A minibinder for a DUF2007 domain-containing protein from Maribacter

The surface at issue on this Maribacter DUF2007 domain-containing protein is mostly helical. One stretch sets isoleucines and leucines among lysine, arginine and glutamate side chains, while another offers phenylalanine, alanine, methionine and leucine. The binder is an 87-residue miniprotein. All structures and binding effects described here are computed, and none is measured.

Target sequence: MESNYIKIYSGNAIIGKRIELELLELGISPICKDEGESARLAGFASSMLGNIELHVNQDEKEKALAVVAKLTAKP

Starting binder: NALNDDDDDDDGDRRKKIRIAKRFYELLEVIMNYILEKGRMSDSVRRILREAEEFKNMMKQKKSVKDLKNKFNFIKSLAKKLIDADQ

This is the structural model for those sequences.
Amino acid sequence: MESNYIKIYSGNAIIGKRIELELLELGISPICKDEGESARLAGFASSMLGNIELHVNQDEKEKALAVVAKLTAKP
Amino acid sequence: NALNDDDDDDDGDRRKKIRIAKRFYELLEVIMNYILEKGRMSDSVRRILREAEEFKNMMKQKKSVKDLKNKFNFIKSLAKKLIDADQ
């Protein structure tokens, strides 16, 4: 029984959360690693400026990468 | 036993919370792009960001769909006023 998680996204926390939510709608529950040294307080937007990593199981890779590509494409 | 979580997180309610959260982060992306483009941290921008942090906390606190939707709509209205006034 083997479950290997791979990183499919590393970057902006806002975009990462959008990816996570799309994956949840598809039935994929990514592991979310927030590098949040949150926040200094400047009080505003600090938790939104952090970085985030998303990891999924290998057998979810294809669907997850498609979501990442969709949400990280430039307008 | 209903006290054990209720499982009122049925498919409809859970999906509604995911959907409102998706809209919230889409709105945040719009707000952050606006801020980066204008280069200003006005009091209106600061208020919107503070309200957005509260929405995130409400999600962590598992607030109801109704509460989340109301807060989202409030944030959206503030953001719309900010962007429209800058025409």
């Amino acid at each position: 029984m083997e479950s290997n998680y791979i990183k499919i996204y590393s970057g902006n926390a806002i975009i990462g959360k959008r990816i996570e939510l799309e994956l949840l709608e598809l039935g994929i529950s990514p592991i979310c690693k927030d590098e949040g040294e949150s926040a200094r307080l400047a009080g505003f937007a600090s938790s939104m400026l952090g970085n985030i990593e998303l990891h999924v199981n290998q057998d979810e890779k294809e669907k997850a990468l498609a979501v990442v590509a969709k949400l990280t494409a430039k307008p | 036993n209903a006290l054990n979580d209720d499982d009122d997180d049925d498919d409809g309610d859970r999906r509604k919370k995911i959907r409102i959260a998706k809209r919230f982060y889409e709105l945040l992306e719009v707000i952050m792009n606006y801020i980066l483009e204008k280069g200003r941290m006005s009091d209106s921008v600061r208020r919107i960001l503070r309200e957005a942090e509260e929405f995130k906390n409400m999600m962590k606190q598992k607030k109801s769909v109704k509460d989340l939707k109301n807060k989202f709509n409030f944030i959206k209205s503030l953001a719309k006023k900010l962007i429209d006034a800058d025409q």

Each round makes substitutions in the working design, the best binder so far, and is judged against it. At the outset this is the starting binder, which cannot be placed on the target with confidence.

Round 1. The L28F/E53R variant is predicted to interact more weakly than the working design. It enlarges a hydrophobic side chain in the binder's first helix and reverses a charge in the second. Neither binder has a dependable pose, so contacts cannot explain the difference.

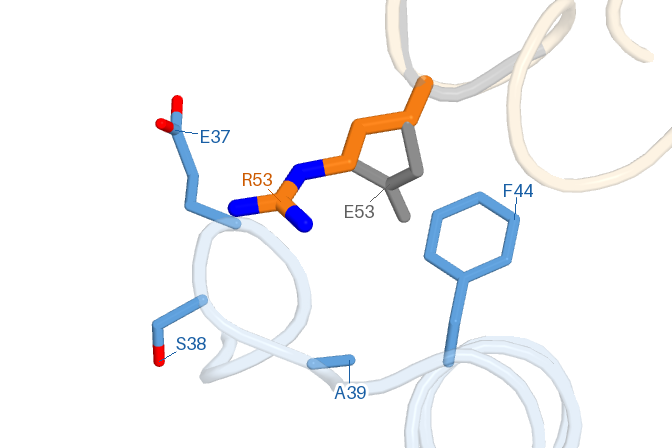
E53R near target Glu37, Ser38, Ala39 and Phe44, with the old binder laid onto the new pose; in the close-ups, old side chains are gray, new ones orange and target residues blue. Only one of the repeated predictions is pictured each time, with dashes for its possible hydrogen bonds; the text follows the consensus of the predictions, so the two can differ.

Round 2. With Y25G/E29K/E53L, the modelled interaction is undermined. The first helix trades an aromatic ring for glycine and an acid for a base, while the second loses a charge. Glycine tends to destabilize helices, but with the placement still uncertain, no one substitution can be blamed.

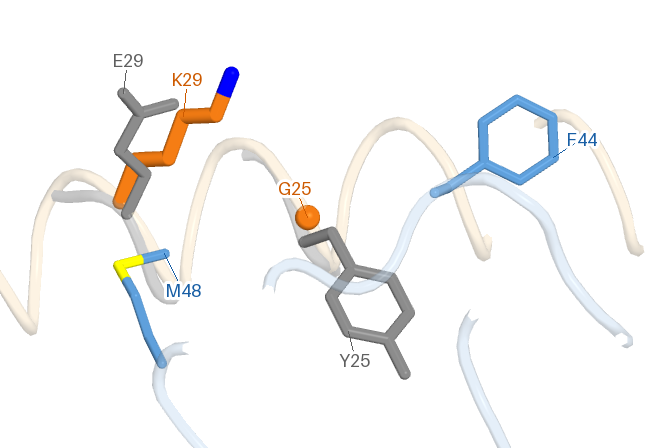
Y25G and E29K near target Phe44 and Met48, with the old binder laid onto the new pose.

Round 3. For I18T/L28R/A52W, the computed verdict is unfavorable. Two hydrophobic residues of the first helix become polar or charged, and a small one in the second becomes very bulky. No reliable binding mode emerges to separate their effects.

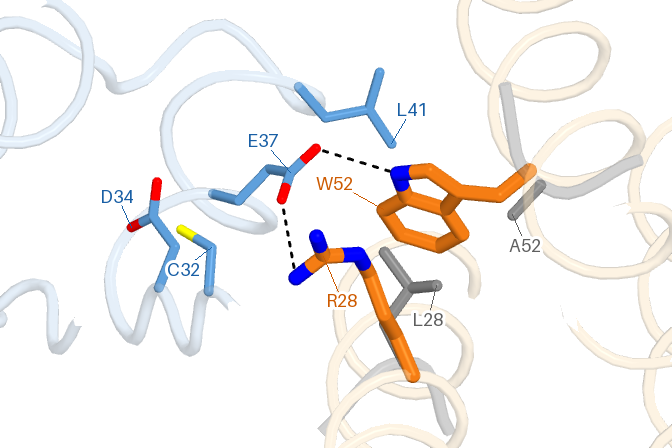
L28R and A52W near target Cys32, Asp34, Glu37 and Leu41, with the old binder laid onto the new pose.

Round 4. On its own, L28F is expected to make the binder stick less tightly. The phenyl ring thus seems a drawback even without E53R, although the pose is too doubtful to show why.

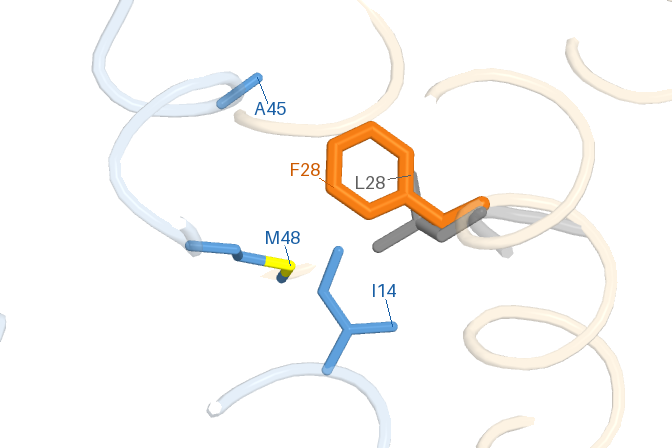
L28F with target Ile14, Ala45 and Met48.

Round 5. The K22R/E29W pair compromises predicted affinity. In the first helix, one substitution keeps a positive charge and the other exchanges an acid for a large ring. The complex remains ill defined and offers no explanation.

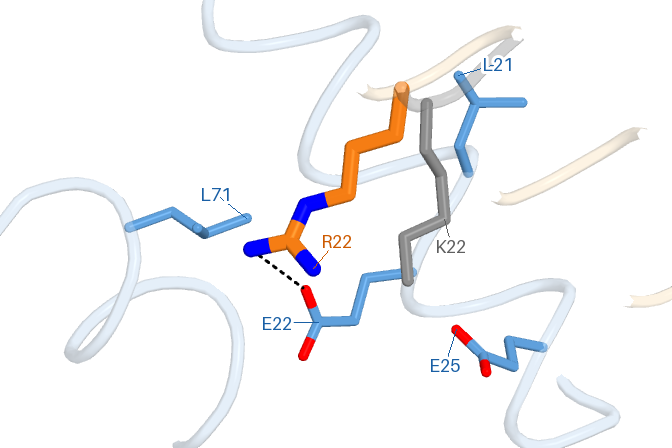
K22R with target Leu21, Glu22, Glu25 and Leu71.

Round 6. The I18H variant's computed affinity appears lower than that of the working design. A polar ring replaces a branched hydrocarbon in the first helix, again without a trustworthy pose. The starting binder remains the working design.

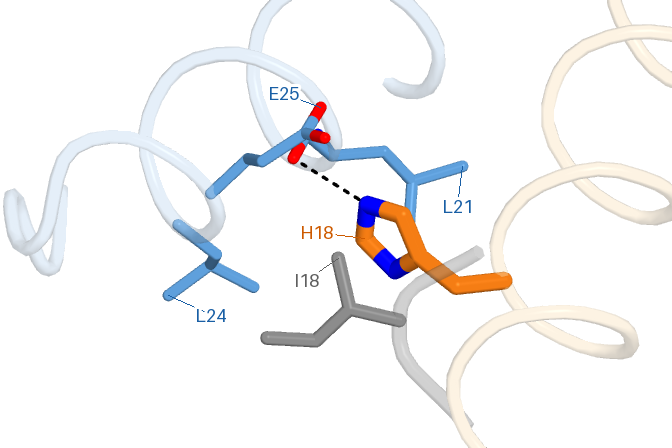
I18H with target Leu21, Leu24 and Glu25.

Round 7. The E26D variant gains predicted strength over the working design. A confident pose now appears, in which binder Asp26, on the first helix, forms a salt bridge with target Arg18. Aspartate has the charge of glutamate on a chain one carbon shorter, so the benefit probably lies in how the carboxylate is positioned. E26D is carried forward.

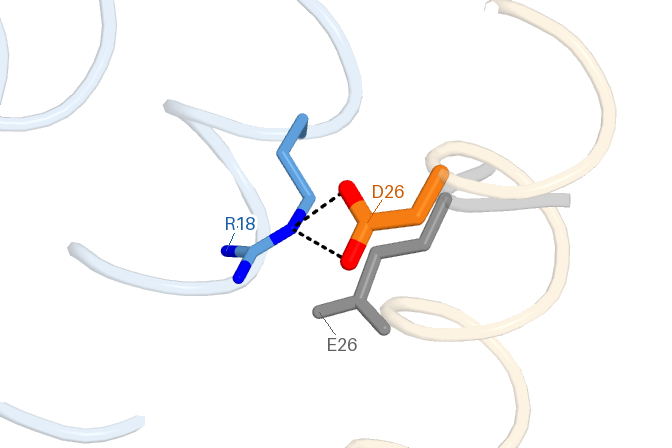
E26D with target Arg18.

Round 8. Y25L severely undermines the modelled interaction. Binder Tyr25, in the first helix, lies against target Ile14, Lys17 and Leu21, and with leucine in its place the pose becomes uncertain. A broad ring can cover both hydrophobic side chains and the carbon stem of a lysine, which leucine is presumably too short to do.

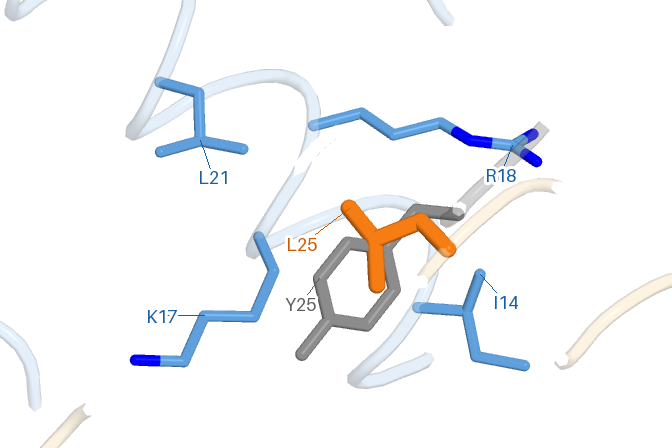
Y25L with target Ile14, Lys17, Arg18 and Leu21.

Round 9. Turning to K56L, the predicted verdict is favorable. In the binder's second helix, Lys56 rests on target Met48, whereas the new leucine meets target Phe44. An uncharged hydrocarbon is plausibly the better neighbor for this nonpolar patch. Binder Leu28 also reaches target Phe44, binder Leu36 meets target Leu49, and binder Arg14 hydrogen-bonds to the backbone of target Leu24. K56L is kept.

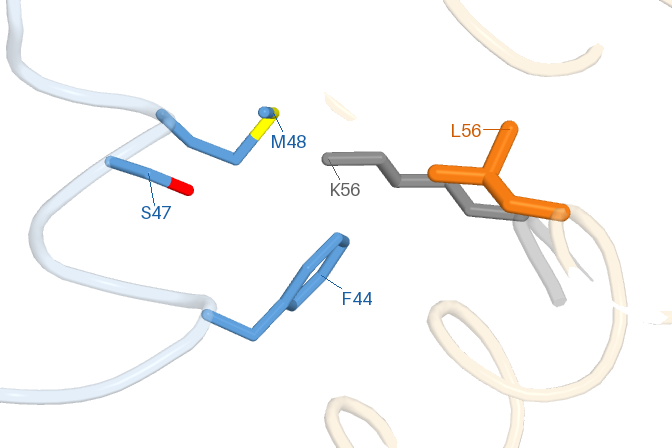
K56L with target Phe44, Ser47 and Met48.

Round 10. Put simply, L3M/N4F/A79V is predicted to make the binder stick more tightly. Position 4, in the binder's N-terminal loop, has no lasting contact as asparagine, but as phenylalanine it covers target Leu21 and Leu24. That hydrophobic contact is a likely contributor, though it is not tested alone; binder position 3 and third-helix position 79 make no stable contact before or after. Binder Lys22, Tyr25 and Leu49 gain packing with target Glu25, Arg18 and Met48, respectively, while the recent contacts of binder Arg14 and Leu36 lapse. All three substitutions are retained.

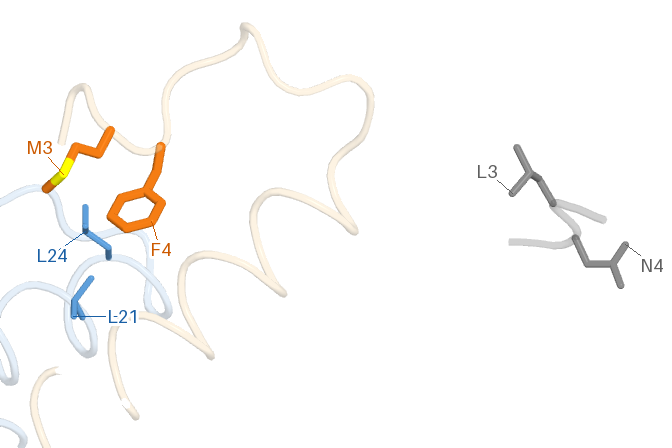
N4F and L3M with target Leu21 and Leu24, with the old binder laid onto the new pose.

Round 11. The E29D/A52L pair sharply compromises computed affinity. In the working design, binder Glu29 only grazes target Ile14 and Ile15, and binder Ala52 sits against target Phe44. The variant has no dependable pose. Leucine may crowd the target's ring where a methyl group fits, but the shortened acid could share the blame.

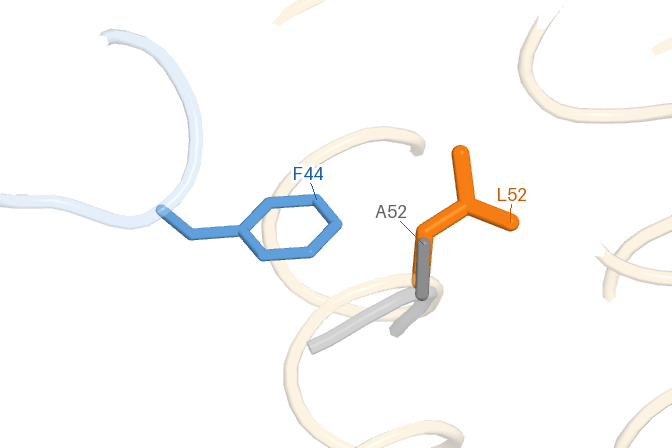
A52L with target Phe44.

Round 12. The A21R/E53D variant's predicted affinity is far below that of the working design. Binder Ala21 and Glu53 lie against target Leu21 and Phe44, respectively, and the variant can no longer be placed with confidence. Arginine brings bulk and charge to a close nonpolar contact, while aspartate offers less carbon chain to the ring. Either could be harmful.

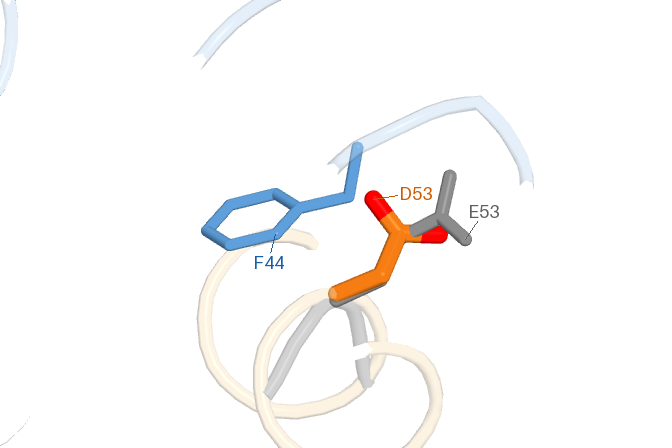
E53D with target Phe44.

Round 13. The interaction made by K22N/Y25K/L28A loses much of its modelled strength. Binder Lys22 had formed salt bridges with target Glu22 and Glu25, binder Tyr25 had spanned target Ile14, Lys17, Arg18 and Leu21, and binder Leu28 had touched target Ile14 and Met48. The variant lacks a reliable pose, perhaps because the first helix gives up a well-placed charge, a ring and a hydrophobic contact at once.

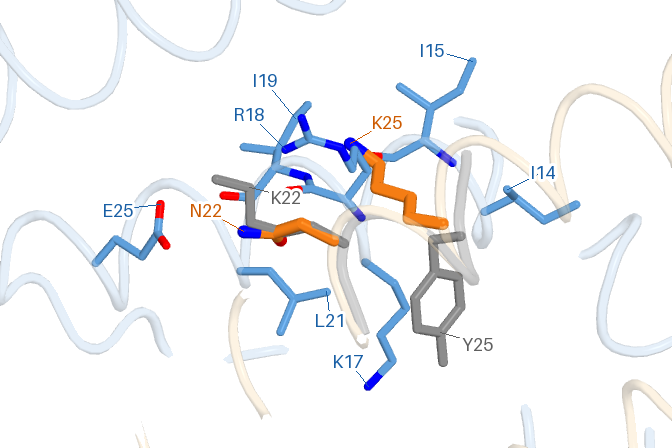
Y25K and K22N near target Ile14, Lys17, Arg18, Leu21 and Glu25, with the variant laid onto the earlier design's pose.

Round 14. With N1S/E37R, the computed interaction is reinforced. The binder's first residue only brushes target Glu20 and Leu24, whether asparagine or serine, and its first-helix position 37 has no persistent contact in either form. Binder Leu28 and Met32 even lose their packing with target Met48 and Leu49, respectively. The contacts do not explain the gain, but both substitutions join the working design.

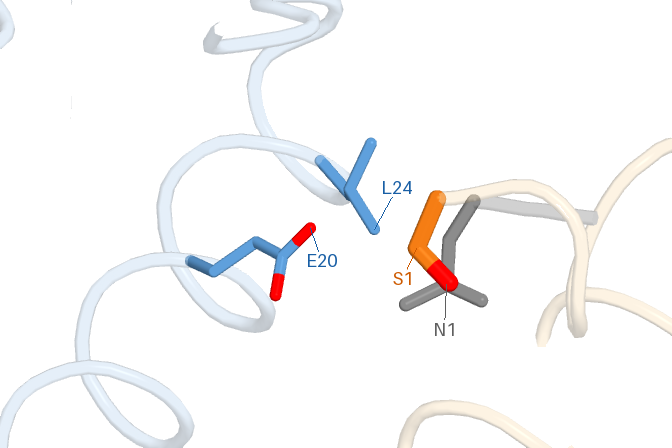
N1S with target Glu20 and Leu24.

Round 15. For A21R alone, the predicted verdict is strongly unfavorable. The methyl group of binder Ala21 meets target Leu21, and arginine leaves the pose unresolved, probably because there is no room for a long, charged chain. This substitution could account for the loss in round 12, leaving the effect of E53D unknown.

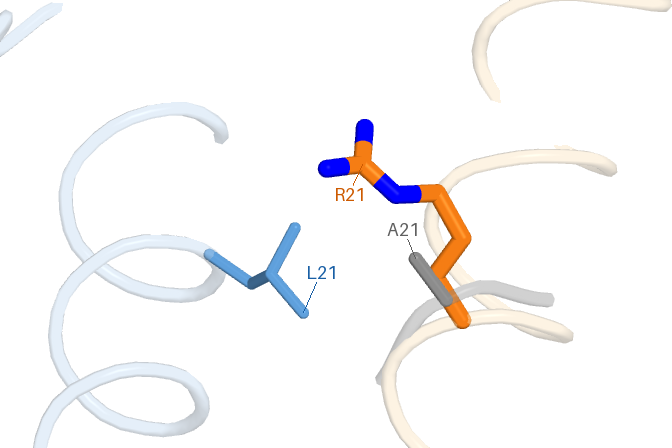
A21R with target Leu21.

Round 16. L28F, now made in a well-placed binder, is expected to make it stick far less tightly. Binder Leu28 contacts target Ile14 and Phe44, but the phenylalanine variant has no convincing pose. As in rounds 1 and 4, a bigger hydrophobic side chain does not help, which suggests that this space suits the shape of leucine better than a rigid ring.

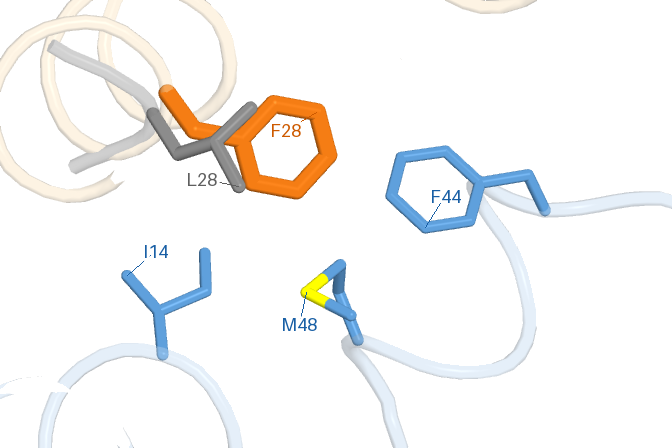
L28F with target Ile14, Phe44 and Met48.

Round 17. The K22Q substitution greatly compromises predicted affinity. Binder Lys22 lies along target Arg18, Leu21 and Glu25 and forms salt bridges with target Glu22 and Glu25. Glutamine keeps the Leu21 contact and a hydrogen bond to Glu22, but forfeits both bridges. Binder Arg19 now pairs with target Glu25, and binder Leu28 and Met32 regain the contacts lost in round 14, while binder Tyr25 leaves target Ile14 and binder Leu49 leaves target Met48. The lysine's two salt bridges evidently outweigh any repulsion from nearby target Arg18.

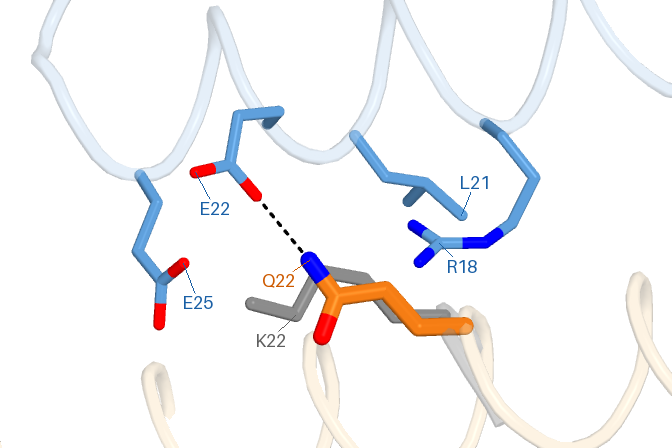
K22Q with target Arg18, Leu21, Glu22 and Glu25.

Round 18. The F4M/L28I/L49W variant's modelled affinity is much lower than that of the working design. Beforehand, binder Phe4 touches target Leu21, binder Leu28 meets target Ile14 and Phe44, and binder Leu49 meets target Phe44 and Met48. Afterward the placement is uncertain. All three replacements are hydrophobic, so shape and size are the likely problem, though the culprit cannot be singled out.

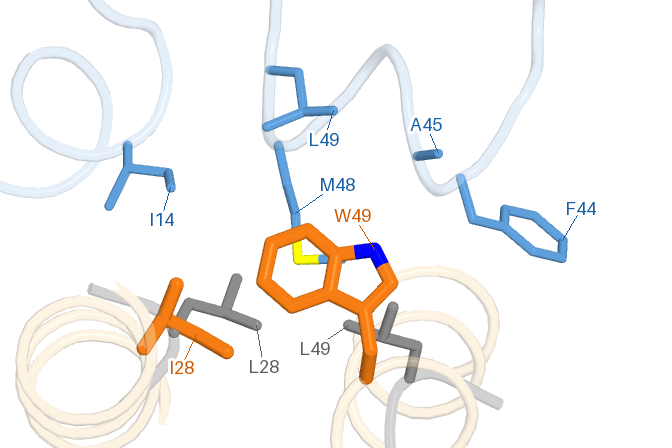
L49W and L28I with target Ile14, Phe44, Ala45, Met48 and Leu49.

Round 19. The D10S/E29Y variant gains computed strength over the working design. Where binder Glu29 merely skims target Ile14 and Ile15, tyrosine packs against both, while binder loop position 10 makes no lasting contact either way. Binder Phe4, Leu28 and Met32 also recover contacts with target Leu24, Met48 and Leu49, respectively. A ring plausibly suits two isoleucines better than an acid does, although D10S may contribute, and tryptophan here, paired with K22R, did not help the poorly placed starting binder. Both substitutions are kept.

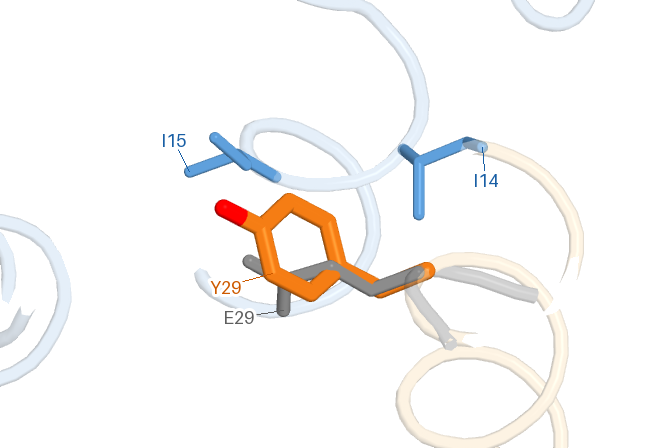
E29Y with target Ile14 and Ile15.

The best design overall is that of round 19, carrying N1S/L3M/N4F/D10S/E26D/E29Y/E37R/K56L/A79V. It has a confident modelled interface and is predicted to bind far better than the starting binder.

Final binder: SAMFDDDDDSDGDRRKKIRIAKRFYDLLYVIMNYILRKGRMSDSVRRILREAEEFLNMMKQKKSVKDLKNKFNFIKSLVKKLIDADQ

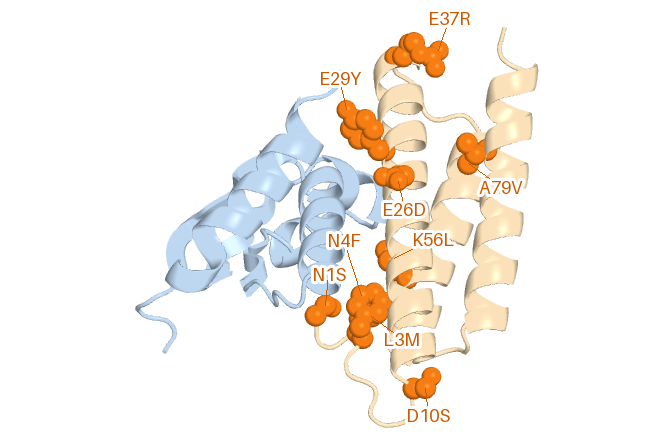
The final complex, with the target pale blue, the binder pale orange and the side chains that differ from the start as orange spheres.

The predictions favor a binder that covers the target's hydrophobic patches closely and pairs with the charges beside them. On the binder's first helix, position 22 calls for a positive side chain, here lysine, to reach target Glu22 and Glu25, and position 26 for the short acid aspartate opposite target Arg18. Binder Tyr25 supplies a broad ring across target Ile14, Lys17 and Leu21. Target Leu21 is also covered by binder Ala21, which appears to need to stay small, and by binder Ile18 and Phe4. The rings of binder Phe4 and Tyr29 look useful, though each arrives alongside other substitutions.

Around target Phe44, the models favor aliphatic packing from binder Leu28, Leu49, Ala52 and Leu56, with binder Glu53 alongside, while binder Met32 extends the cover to target Asn12, Ile14, Met48 and Leu49. The clearest things to avoid in the binder are a long, charged chain at 21, loss of the charge at 22, a smaller aliphatic residue at 25 and phenylalanine at 28. Extra bulk at 49 or 52 is also suspect, but is tested only in combination.